How can a small protein grip a pocket lined with aromatic and aliphatic side chains while also accommodating the charged groups and loops around it? That is the problem a bacterial peptidyl-prolyl cis-trans isomerase poses for this 80-residue minibinder.

Target: MKRLSLLMCASSLALASVAAQAAAPASSETLPSGVVVQTLTKGTGPSPKASDTVKVHYRGTLTDGKEFDSSYKRGQPISFPLNRVIPCWTEGVQKMQVGGKAKLTCPAATAYGERGVPGTIPPNATLNFEVELLGIGG

Starting binder: DNEVENEIIEIFYESKTAEELLEKIKKNPKLKEFYEFMKKVKKNKKAKEYLKELLEIFKEYGGYITFRAMIKYLKKLAKQ

Every structure and binding outcome here comes from computation, not experiment. Each round alters the parent, the best design so far. Changes name binder residues, and the partners they touch belong to the target.

Problem 1. Binder I57 rests against Y112 and R115, and M70 against V117. Classify the predicted effect of I57W with M70W on binding as increased, decreased, or unchanged.

Solution. Essentially unchanged, so the parent stays. W57 keeps R115 but loses Y112, and W70 still meets V117. The extra bulk appears to find no new partners.

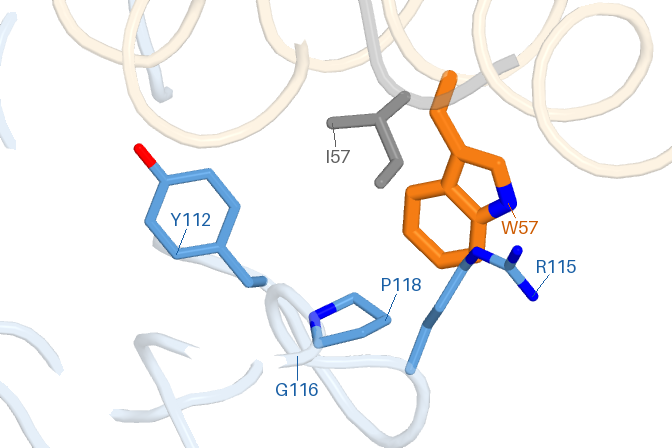
I57W is shown near target Y112, R115 and P118, with the old side chain gray, the new one orange and target residues blue. Only one of the repeated predictions is pictured each time, with dashes for its possible hydrogen bonds; the text follows the consensus of the predictions, so the two can differ.

Problem 2. Binder E56 grazes R115, Y64 covers F80 and P81, and R68 lies against R74. Does combining E56N, Y64N and R68K strengthen binding?

Solution. No, predicted binding gets weaker, and the parent stays. N64 loses P81, K68 still faces a like charge, and binder Y61 loses its backbone hydrogen bond to I86. Reduced nonpolar cover at 64 may contribute.

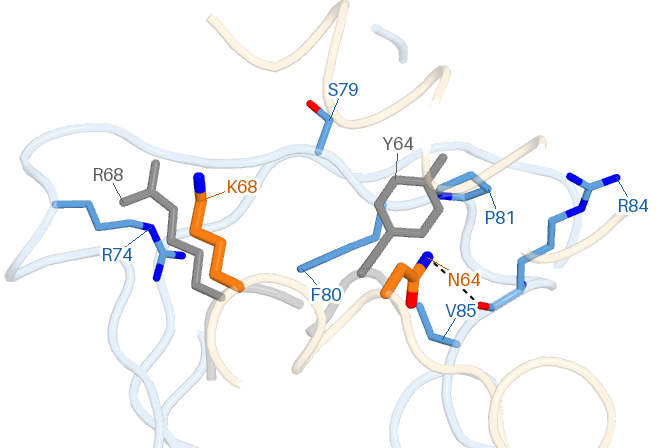
Y64N and R68K are shown with target R74, F80 and P81.

Problem 3. Binder E10 pairs with R84, E56 grazes R115, and Y61 contacts I86, A111 and Y112. Does the E10W, E56Y, Y61I variant weaken or strengthen association?

Solution. It weakens the modelled association and is dropped. Y56 leans on R115, but I61 keeps only Y112, and the salt bridges from binder E10 and E60 disappear. Lost packing and lost charge pairing could both matter.

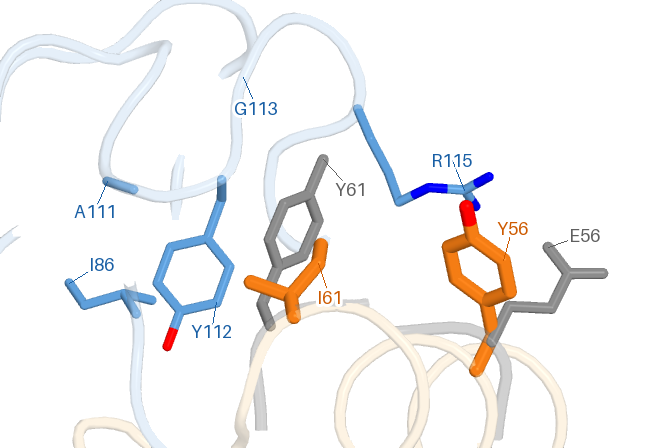
Y61I and E56Y appear beside target I86, A111, Y112 and R115.

Problem 4. Binder E60 pairs with R115, R68 abuts R74, and Y73 covers P118 and G119. Could E60D, R68E and Y73L weaken the interaction?

Solution. Unlikely; it is predicted to stay similar, and the parent remains. D60 keeps its salt bridge. E68 gains one with R74 but approaches the negative D69, while L73 makes little contact, so gains and losses may cancel.

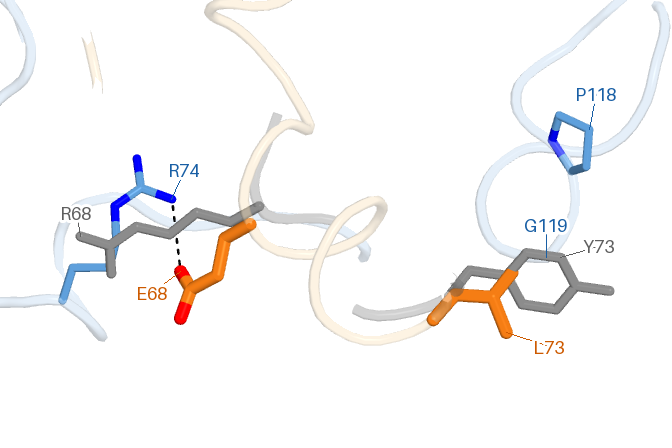
R68E and Y73L are shown with target R74, P118 and G119.

Problem 5. In the binder's last helix, A69 touches T120, and Y73 covers P118 and G119. Classify the effect of A69I with Y73Q as increased, decreased, or unchanged binding.

Solution. Increased, by prediction, and this becomes the parent. I69 reaches target F68, D69 and Y112 as well as T120, while Q73 only skims the surface. Isoleucine probably fills space that alanine leaves open, though neither change is tested alone.

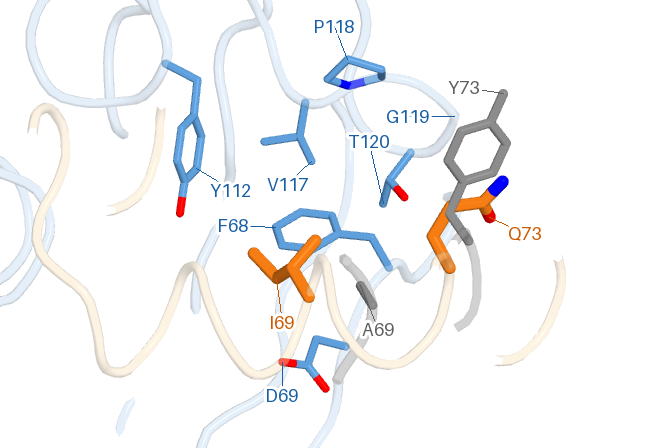
A69I and Y73Q appear among target F68, D69, Y112, P118 and T120.

Problem 6. Binder F58 has no steady partner, Y61 contacts I86, A111 and Y112, and R68 touches I78 near R74. Does combining F58I, Y61F and R68F strengthen binding?

Solution. Yes, it strengthens predicted binding, and all three carry forward. F61 gives up a hydrogen bond to Y112 but adds packing against R115, while I58 stays off the interface. Binder F68 lies against R74 and I78, plausibly replacing charge repulsion with a favorable ring contact.

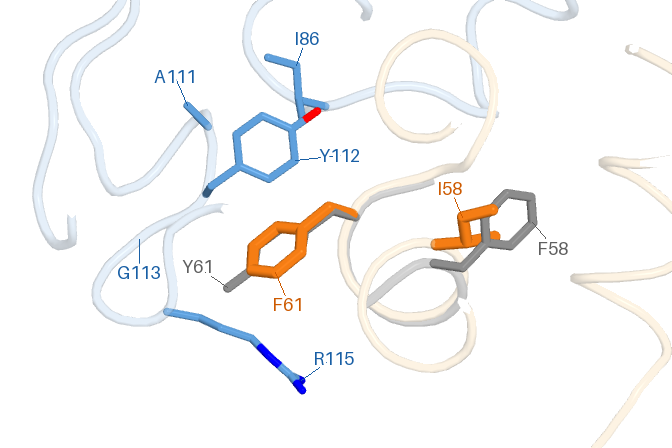
Y61F and F58I are shown with target I86, A111, Y112 and R115.

Problem 7. Binder F68 meets R74 and I78, and M70 meets V117. Does the F68H, M70S variant weaken or strengthen association?

Solution. It does neither in the model, so the parent stays. H68 keeps both partners, suggesting that a smaller ring can serve. S70 nearly leaves V117, but binder I69 picks it up, perhaps compensating.

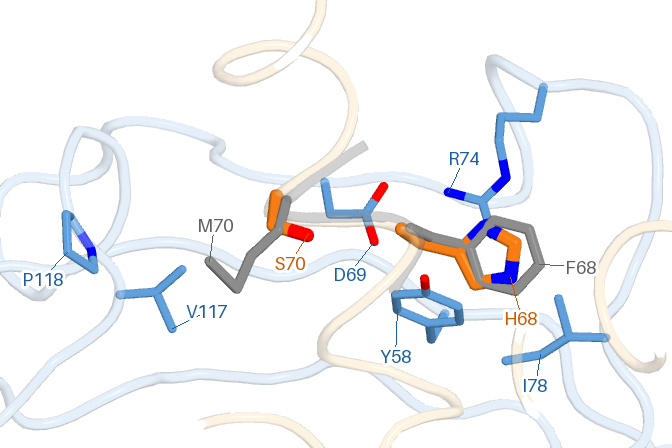
F68H and M70S appear near target R74, I78 and V117.

Problem 8. Binder E53 contacts R115 and P118, F61 contacts I86, A111, Y112 and R115, and K72 hydrogen-bonds to target F68's backbone. Could E53P, F61P and K72H weaken the interaction?

Solution. Yes, it is predicted to weaken, and the changes are dropped. P53 loses a salt bridge, P61 has only a backbone contact with V85, and H72 has no steady partner. Besides removing contacts, two prolines may strain the binder's fourth helix.

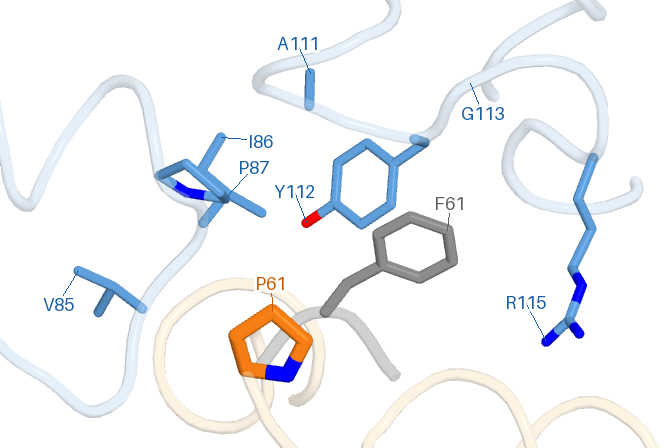
F61P is shown with target V85, I86, A111, Y112 and R115.

Problem 9. Binder D1 brushes Q76, while E53 pairs with R115 and touches P118. Classify the predicted effect of D1Q with E53D on binding as increased, decreased, or unchanged.

Solution. About unchanged, and the parent stays. Q1 still brushes Q76, and the shorter D53 loses the salt bridge. Other binder acids near R115 may make that bridge dispensable.

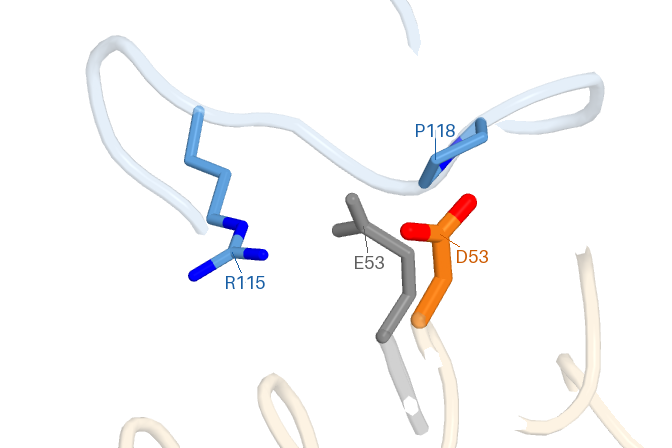
E53D appears beside target R115 and P118.

Problem 10. Binder loop residue I65 sits against I86, W89 and F129, and T66 hydrogen-bonds to Y112. Does I65Y with T66I strengthen binding?

Solution. No, predicted binding gets much weaker, and the parent stays. Y65 adds Y58 and V85, and I66 adds V117 but has no hydroxyl for Y112. Despite the added contacts, tyrosine may crowd the pocket, or the lost hydrogen bond may be costly here.

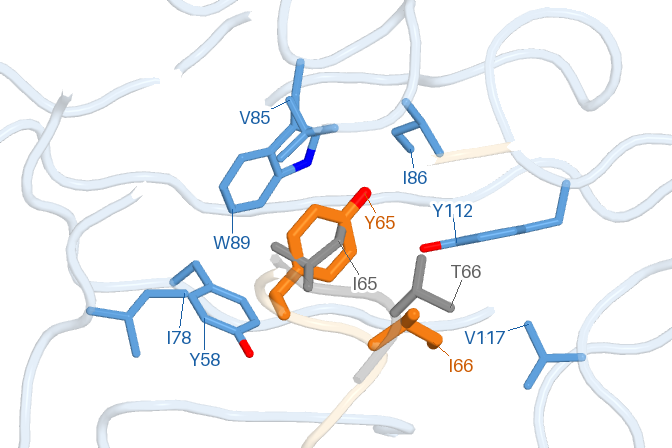
I65Y and T66I are shown among target Y58, V85, W89, Y112 and V117.

Problem 11. Binder Y50 holds P118, G63 bonds to R84's backbone, and binder F68 meets R74 and I78. Does the Y50D, G63W, F68I variant weaken or strengthen association?

Solution. It greatly weakens the computed association and is dropped. W63 keeps the backbone bond and leans on R84, but D50 and I68 scarcely reach the target. Losing two aromatic contacts is a plausible cause, as is loop strain from replacing glycine with something so large.

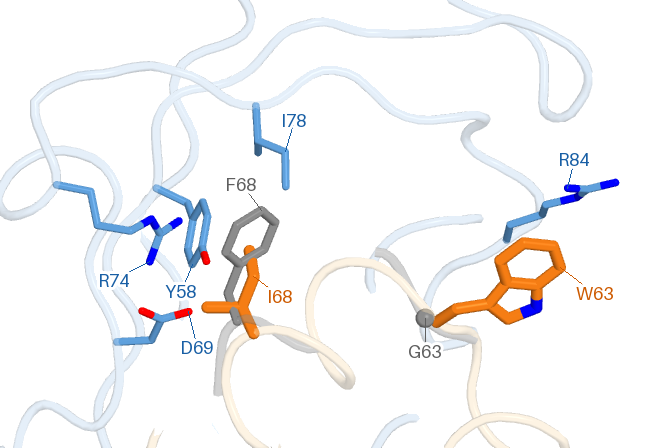
F68I and G63W appear with target R74, I78 and R84.

Problem 12. Binder Y13 lies along R84 and bonds to its backbone, while A18 is off the interface. Could Y13E with A18P weaken the interaction?

Solution. Unlikely; it is expected to stay similar, and the parent remains. E13 forms a salt bridge with R84, perhaps offsetting backbone bonds lost at binder F61 and G63. P18 finds no partner.

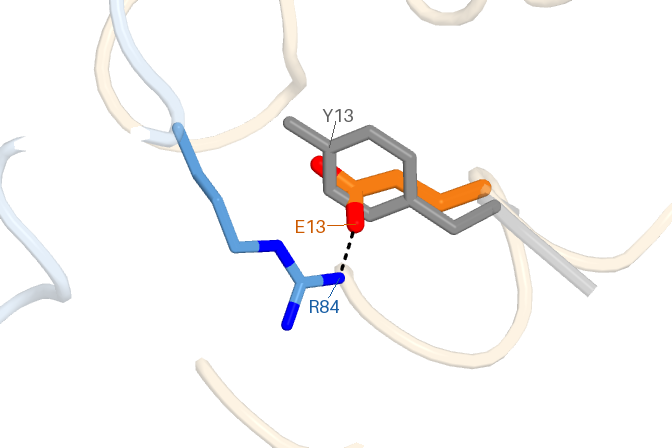
Y13E is shown beside target R84.

Problem 13. Binder N2 contacts I78 and S79, while Y13 and G63 both bond to R84's backbone. Classify the predicted effect of N2Q, Y13F and G63A on binding as increased, decreased, or unchanged.

Solution. Roughly unchanged, so the parent stays. Q2 and F13 keep their packing but lose their hydrogen bonds, which suggests those bonds add little. A63 retains the backbone bond.

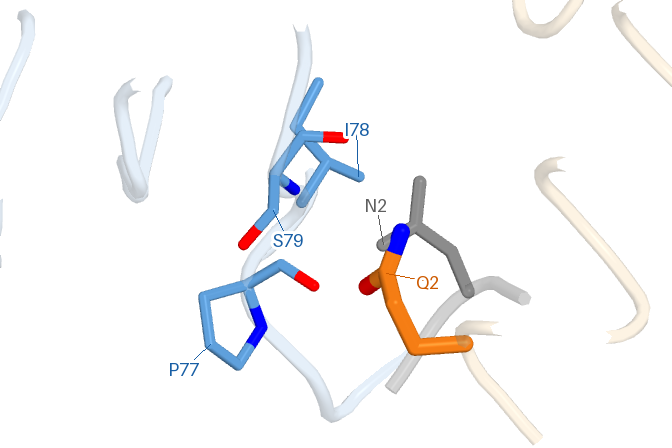
N2Q appears near target P77, I78 and S79.

Problem 14. Binder N6, in the first helix, bonds to S79's backbone, while L54 and L55 lack steady partners. Does combining N6K, L54M and L55I strengthen binding?

Solution. Yes, it strengthens modelled binding and becomes the parent. K6 rests against S79, M54 and I55 stay off the interface, and binder I65 exchanges F129 for Y58 and V85. These contacts do not clearly explain the gain.

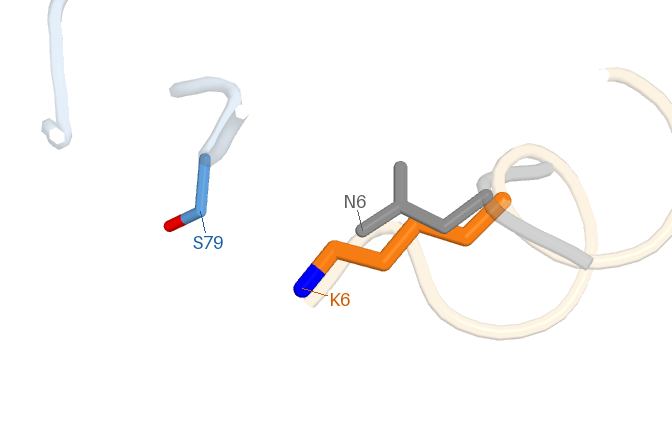
N6K is shown beside target S79.

Problem 15. Binder Y13 lies along R84, while I9 and K16 make no steady contact. Does the I9V, Y13E, K16N variant weaken or strengthen association?

Solution. It is predicted to do neither, and the parent stays. V9 and N16 remain unengaged. E13 again trades packing for a salt bridge with R84, apparently an even exchange.

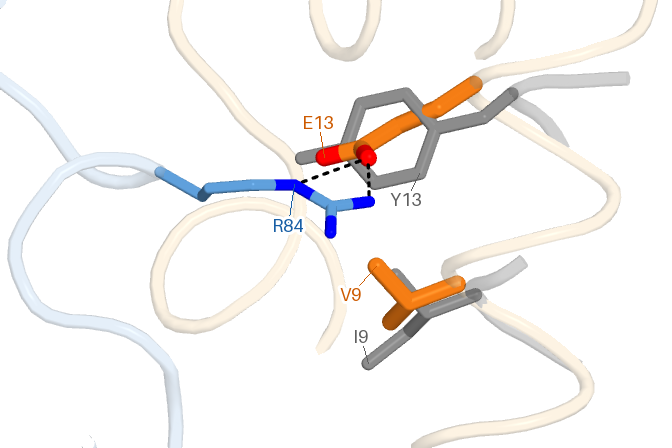
Y13E and I9V are shown with target R84.

Problem 16. Binder Y64 covers F80, P81 and R84, and binder F68 meets R74 and I78. Could Y64K with F68W weaken the interaction?

Solution. Yes, the prediction is weaker, so the parent stays. K64 keeps F80 and bonds to S79's backbone but loses P81 and R84, while W68 loses I78. Both may fit this nonpolar strand less closely.

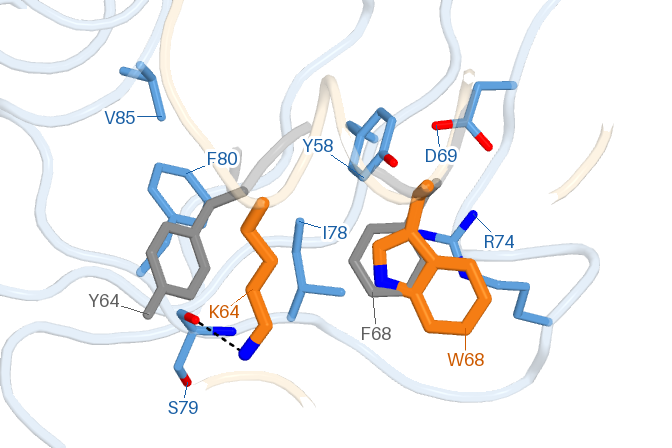
Y64K and F68W appear near target R74, I78, S79 and F80.

Problem 17. Binder K6 touches S79, Y13 touches R84, and Q73 skims P118 through T120. Classify the predicted effect of K6N, Y13E and Q73R on binding as increased, decreased, or unchanged.

Solution. About unchanged, and the parent stays. N6 only brushes S79, E13 pairs with R84, and R73 reaches G119. This hints that K6 alone does not explain round 14, although the accompanying changes could mask its loss.

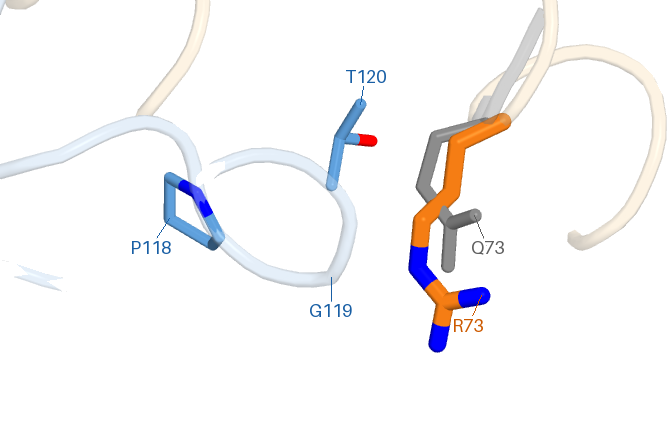
Q73R is shown with target P118, G119 and T120.

The best design comes from round 14 and is predicted to bind far better than the start, with a confidently modelled interface. It carries N6K, L54M, L55I, F58I, Y61F, R68F, A69I and Y73Q.

Final binder: DNEVEKEIIEIFYESKTAEELLEKIKKNPKLKEFYEFMKKVKKNKKAKEYLKEMIEIIKEFGGYITFFIMIKQLKKLAKQ

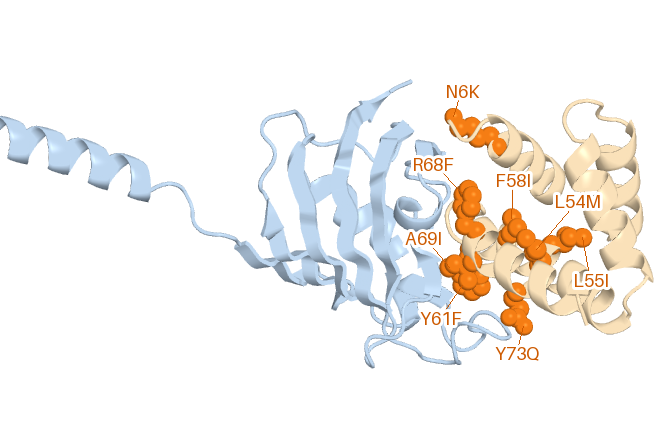
The final complex shows the target in pale blue and the binder in pale orange, with side chains that differ from the start as orange spheres.

The predictions favor an interface centered on binder positions 61 to 69, though grouped changes leave individual credit uncertain. They favor an aromatic ring at 61 against target A111 and Y112, tyrosine at 64 over F80 and P81, isoleucine at 65 in the pocket by W89, and threonine at 66 bonding to Y112. A modest ring suits 68, beside R74 and I78, and isoleucine suits 69, against target F68, Y112 and T120.

Around this core, the favored design keeps binder Y50 on P118 and acids at 10, 56 and 60 facing target R84 and R115, while binder positions 13, 70 and 73 tolerate variety. The predictions disfavor variants that put prolines in the fourth helix, remove the rings at 50, 61 or 64, place isoleucine or tryptophan at 68, or add substantial bulk at 63 or at 65 and 66 together.